Q: The target is a nucleotidyltransferase domain-containing protein from an Acidobacteriota bacterium, possibly just one domain of it: MKKNAKEIQSLCRQIVENFNPQKIILFGSHAYGKPNEDSDVDLLVIMPFEGDNAYKGVEILLSLKTKIPLDLLVRTSEQVGARIEMEDFFMREIMEQGKVLYESDNARMG

The starting binder is a nanobody, numbered sequentially along its chain: QVQLQESGGGLVQPGGSLRLSCAASGSISSINLMGWYRQTPGNQRELVATIFTDGKAFYADSLKGRFTISRENAENTVYLQMNSLKPEDTAIYYCKYFGFRRGGGPNSYWGQGTQVTVSS

Predicted starting complex, target first:
């Protein structure tokens, strides 16, 4: 089990309970790199919302209790799709190599 | 690479004020988020306040307007004005930078922390 696995699961549950996302994906060093004590946990939260992506991310971050460094990215599914169609390398890496921690339907429980 | 230098901590009496500063240097993205977290012994690190390059600021509810974050973009420096300090505010205060690499991926960095002690 990875060093922060229990805390990551706790963060995931908190986000699901309070924001009802469509998907949560772990990316970065904790998903496909070599994390250390100073590595931030990187999460992509896919959910419907209006307004600025980064502002929504901070609103979610302020609602969480966390014992580990955490970076949140929040996107709508439409925004993810648009970036993939633009061949955005960063978003493709997350969707192809990221670890899905939560999906909203039973067929994709991961 | 981004390096962060915090300053302004110290010992202050209850009811007093302190102003923390954090200067960022290195490869600073034009759009970034800088802010302050704090950590007390035996407890979780918690977000105190954060501010975007456009000036939009966010605060933890527990502070109830006692703290104000601001930034000077020309100097890549953020400030935390802490008023009406209470013993509960005693903590190590860490600056955090969240921005983007030239390749588009996010990057974040932490400062080394500055001690704030509120005690009679």

How does it sit?

A: All structures and binding effects here come from computation, not measurement. The binder's CDR2 residues F52 and F58 and framework L47 cover a target helix bearing A54, Y55, V58, L61 and L62. In CDR3, K96 forms salt bridges with the target's D40 and D71, and S108 hydrogen-bonds to both. Binder F98 lies against target D71 and L73, P106 against F27 and F90, and framework W110 against P69, with a hydrogen bond to D40.

Q: What does F to L at binder position 58 do?

A: It is predicted to boost binding greatly. The phenylalanine rested on target Y55, V58 and L62, whereas leucine only grazes L61 and L62. Lost contact doesn't explain a gain, though a smaller side chain may let the binder settle better against the helix. This becomes the best design so far.

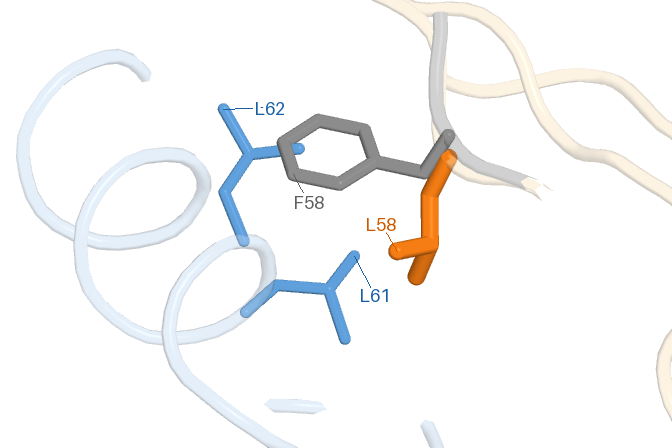
F to L at 58 near target L61 and L62, with the old binder laid onto the new pose, the old side chain gray, the new one orange and target residues blue. Only one of the repeated predictions is pictured each time, with dashes for its possible hydrogen bonds; the text goes by what most predictions agree on, which may be fewer bonds.

Q: On that background, what about A to T at 57 with F to M at 98?

A: The pair is predicted to weaken binding. CDR2 position 57 skims target L62 either way. Methionine keeps the ring's contact with target D71 and adds L72, so the contacts offer no clear reason. Neither mutation is kept.

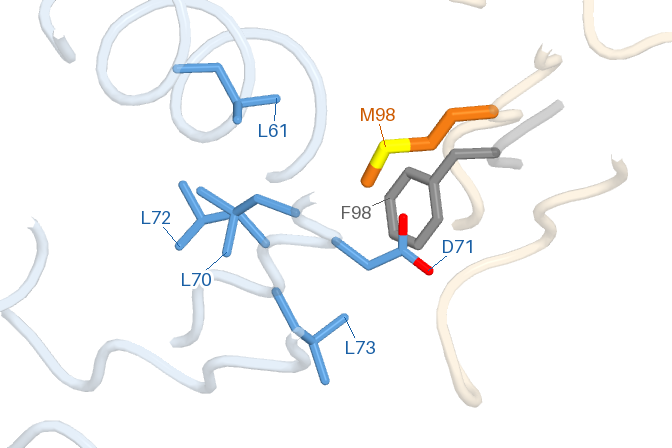
F to M at 98, with target L61 and L70 to L73.

Q: And F to Y at 52 with F to N at 98?

A: This mutant is far less likely to bind, by the model, and has no reliable pose. Binder F52 had packed against target A54, Y55 and V58, and F98 against D71. Both mutations bring polar groups to packing positions, which may be costly, but their effects can't be separated.

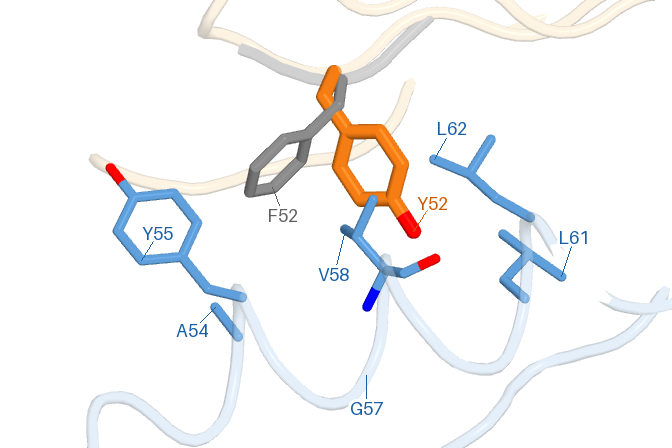
F to Y at 52, laid onto the earlier pose, with target A54, Y55, V58 and neighbors.

Q: What about F to M at 98 alone?

A: It is predicted to diminish binding. Methionine still meets target D71, and binder E46 gains contact with target K67. This mutation is thus unfavorable even without T57, perhaps because a flexible chain fills the space less firmly than the ring.

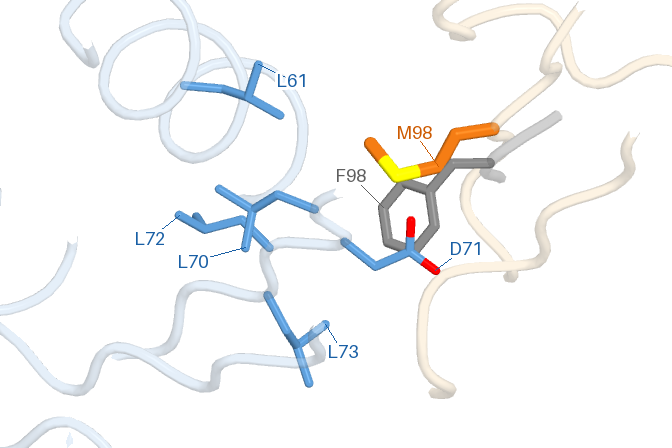
F to M at 98 alone, with target L61 and L70 to L73.

Q: How do R to Y at 101 and S to Y at 108 fare?

A: Together they are predicted to weaken binding sharply, and the model can't place the binder with confidence. In CDR3, R101 only brushed target R75, while S108 hydrogen-bonded to D40 and D71. Tyrosine may be too long to replace serine there, although neither mutation is isolated.

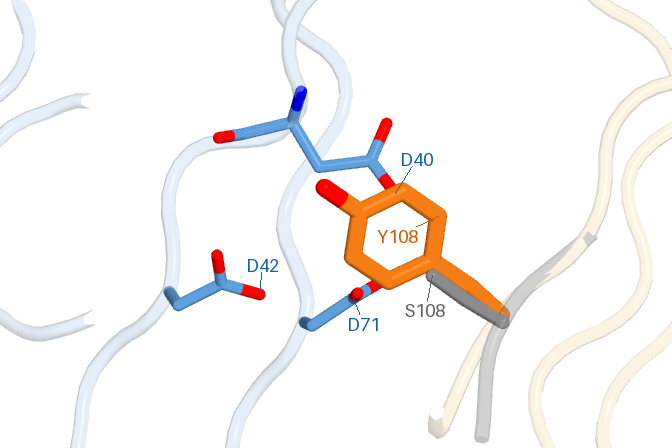
S to Y at 108, laid onto the earlier pose, with target D40, D42 and D71.

Q: What happens with F to L at 52?

A: This mutation is predicted to diminish binding greatly. Leucine retains target Y55 and V58 but loses A54, and a new contact between binder F100 and target L73 doesn't compensate. Hydrophobicity alone seems insufficient, and the helix may need phenylalanine's broad, flat face. F52 stays.

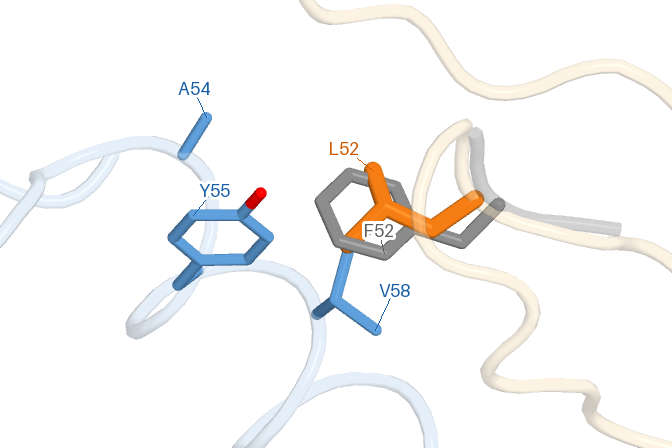
F to L at 52, with target A54, Y55 and V58.

Q: And A to D at 57 with F to A at 98?

A: By the model, this mutant is much less likely to bind. Position 57 loses its light touch on target L62 and position 98 leaves D71, though binder L33 picks up target V58. A charge near the hydrophobic helix or a gap left by the ring could be responsible.

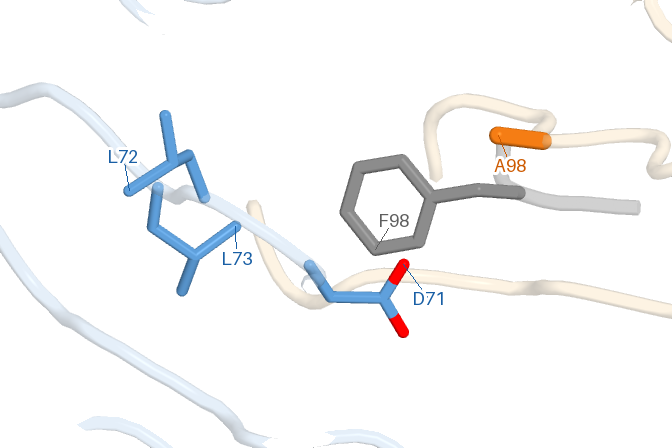
F to A at 98, with target D71, L72 and L73.

Q: What about F to I at 98 with G to L at 104?

A: They are predicted to weaken binding severely, leaving no dependable pose. Binder F98 had rested on target D71, and G104 had just reached F90. Isoleucine branches close to the backbone, and leucine can't adopt all of glycine's conformations, so either might distort CDR3.

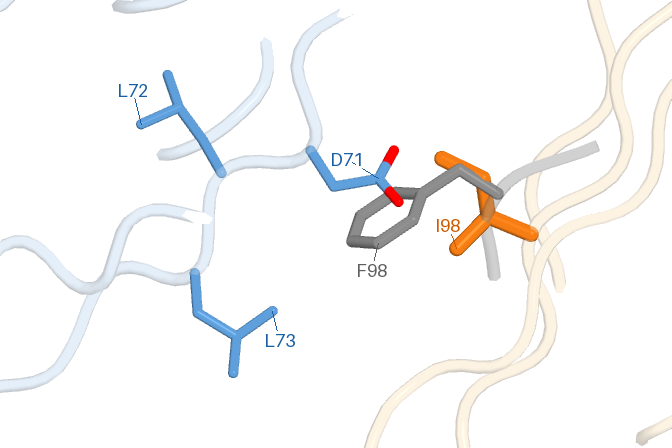
F to I at 98, with target D71, L72 and L73.

Q: How about F to Y at 100 with G to P at 105?

A: These CDR3 mutations are predicted to strengthen binding. Tyrosine keeps phenylalanine's contact with target A54 and adds V58, while proline packs against F90, which glycine scarcely reached. Binder I31 also gains target Y55. Wider coverage and a stiffer loop could both help. Both mutations join L58 in the best design so far.

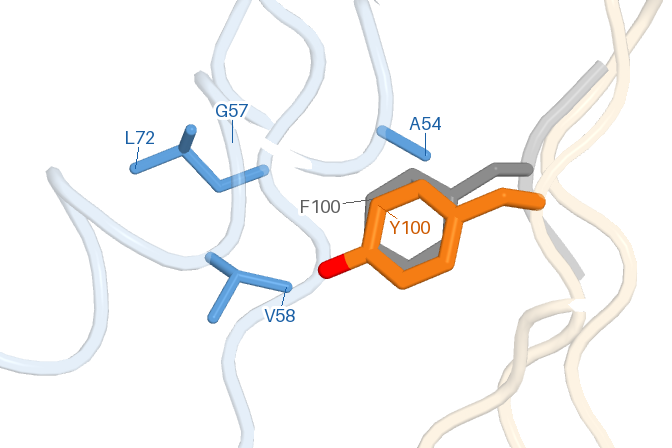
F to Y at 100, with target A54, G57, V58 and L72.

Q: From there, what do F to L at 98 and P back to G at 105 do?

A: The mutant is less likely to bind, by the model. Leucine contacts target D71 as phenylalanine did, but glycine gives up most of the contact with F90. A looser loop is a plausible cause, though leucine's share is unknown. Both are dropped.

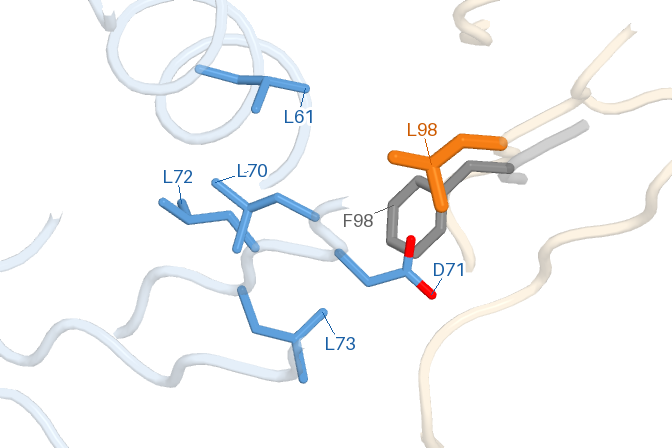
F to L at 98, with target L61 and L70 to L73.

Q: And R to F at 102 with P to Y at 105?

A: This combination is predicted to diminish binding. Binder R102 grazed target R75 and R83, and phenylalanine grazes only R83. Tyrosine packs against target F90, as proline did. Binder L58 gains target L61, but Y100 loses V58, suggesting that the added rings disturb the fit nearby.

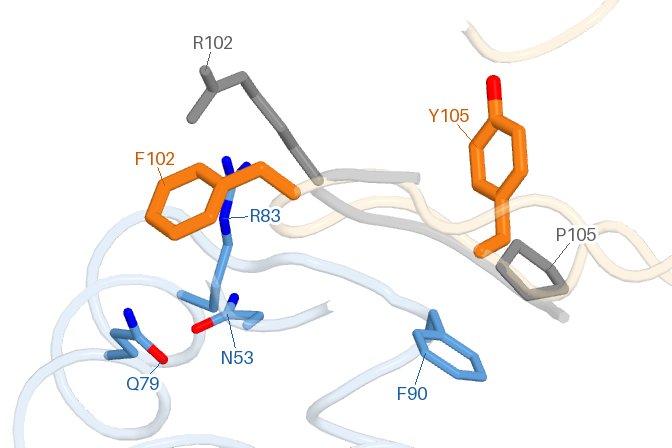
R to F at 102 and P to Y at 105, with target N53, Q79, R83 and F90.

Q: What about K to H at 96 with G to V at 104?

A: The model makes this mutant far less likely to bind and finds no convincing pose. Binder K96 had formed salt bridges with target D40 and D71, and shorter, mostly neutral histidine is a poor substitute. However, G104, which brushed target D88 and F90, is replaced too and may contribute.

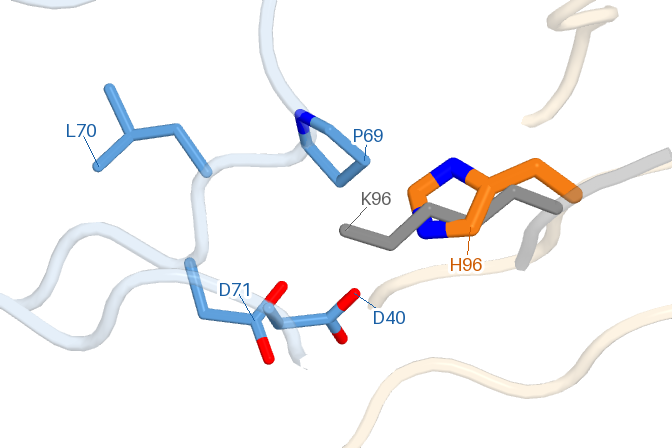
K to H at 96, laid onto the earlier pose, with target D40, P69, L70 and D71.

Q: What does T to S at 53 do?

A: It is predicted to weaken binding. Neither residue holds a steady contact with the target, yet binder L33 loses target L61. The effect is presumably indirect, with threonine's methyl group perhaps helping to shape CDR2. T53 stays.

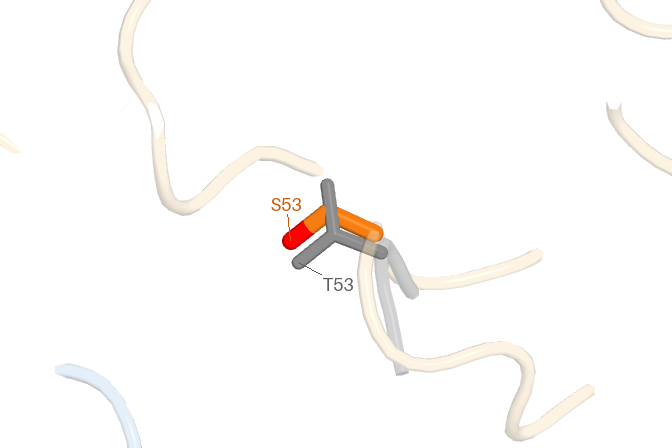
T to S at 53, with no target residue close enough to be drawn.

Q: And R to Y at 102 with P to V at 106?

A: They are predicted to diminish binding. Binder R102 had skimmed target R75 and R83, and P106 had packed against F27, D71 and F90, but neither replacement keeps a steady contact. The pose shifts, with framework Q44 and L47 gaining contacts while CDR1's I31 and L33 lose theirs on the helix. Proline may have been anchoring the loop, though it isn't changed alone.

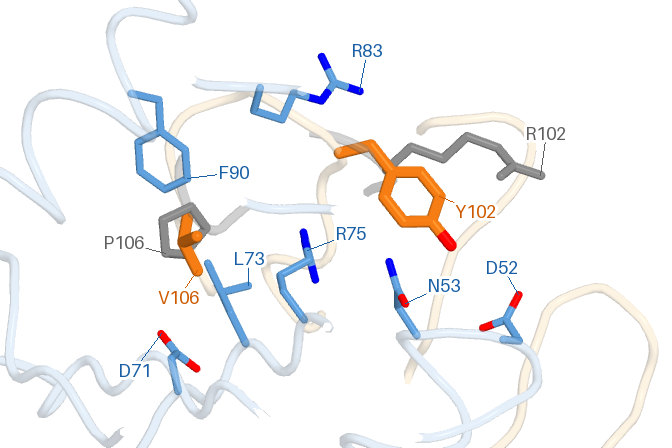
R to Y at 102 and P to V at 106, with target residues including D71, R75, R83 and F90.

Q: How do F to L at 98 and P to I at 105 fare?

A: This pair is predicted to boost binding. Leucine maintains contact with target D71, while position 105 leaves F90 and lightly touches L73 and R75. Binder Y100 now hydrogen-bonds to the target's L72 backbone, and binder D61 forms a salt bridge with target K65. Binder L33 trades target L61 for L62, and P106 releases F27 and F90.

The earlier mutant with L98 and G105 differs only at 105, so isoleucine is favored over glycine there, possibly by reseating the loop. Leucine's own contribution remains unresolved. Both mutations enter the best design so far.

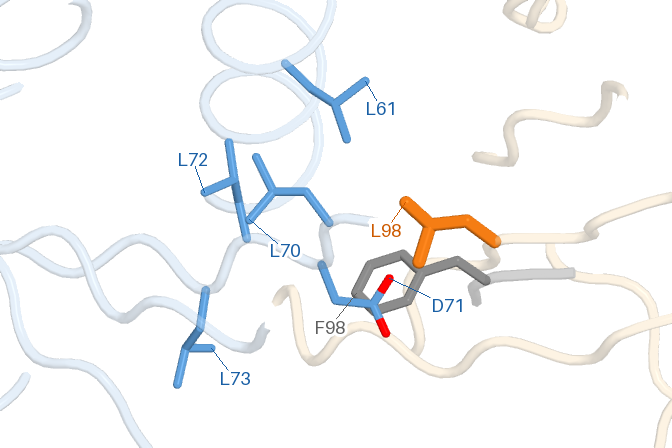
F to L at 98, with target L61 and L70 to L73.

Q: What about L to M at 98 with G to Y at 103?

A: These are predicted to weaken binding substantially. Position 98 still meets target D71, and the backbone at 103 still hydrogen-bonds to target N53 and R75, but binder S108 loses its hydrogen bond to D40. Methionine was unfavorable before, and tyrosine might strain the loop, so either could be responsible.

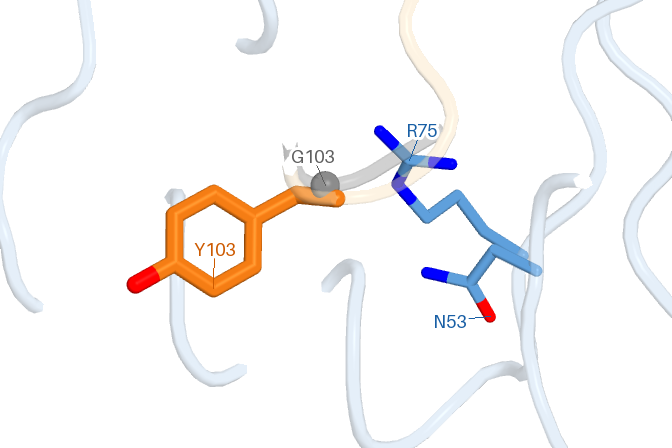
G to Y at 103, with target N53 and R75.

Q: Which design is best overall?

A: The one carrying L58, L98, Y100 and I105. It has a confidently modelled interface and is predicted to bind far more strongly than the start.

Its sequence is: QVQLQESGGGLVQPGGSLRLSCAASGSISSINLMGWYRQTPGNQRELVATIFTDGKALYADSLKGRFTISRENAENTVYLQMNSLKPEDTAIYYCKYLGYRRGGIPNSYWGQGTQVTVSS

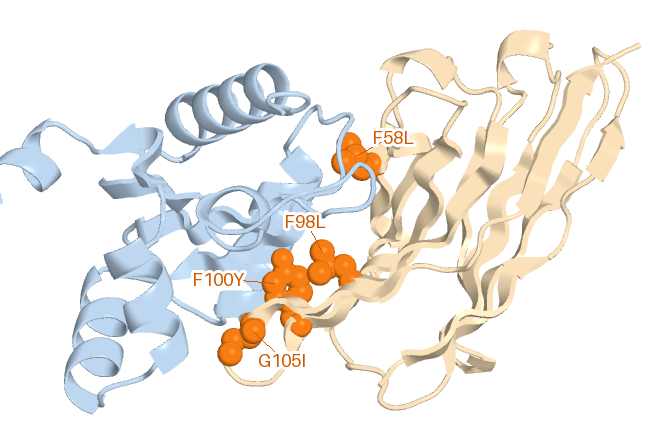
The whole final complex, with the target pale blue, the binder pale orange and the side chains that differ from the start as orange spheres.

Q: What does this target want from a binder?

A: The predictions favor hydrophobic cover for the target helix around A54, Y55, V58 and L62, supplied by binder I31, L33, F52 and Y100, whose hydroxyl can also bond to the target's L72 backbone. Position 52 prefers phenylalanine to leucine, while 58 prefers the reverse.

The best design meets the acidic D40 and D71 with a positive lysine at 96 and a small hydrogen-bonding serine at 108, and W110 also bonds to D40. L98 and P106 lie against the target strand at D71, with isoleucine preferred to glycine at 105. At the edges, binder R45 and D61 pair with target D38 and K65.

The predictions argue against methionine at 98 and serine at 53. With less certainty, since those mutations came in pairs, they also discourage replacing K96, P106 or S108, adding rings at 101 or 102, or putting bulky residues in place of G103 and G104.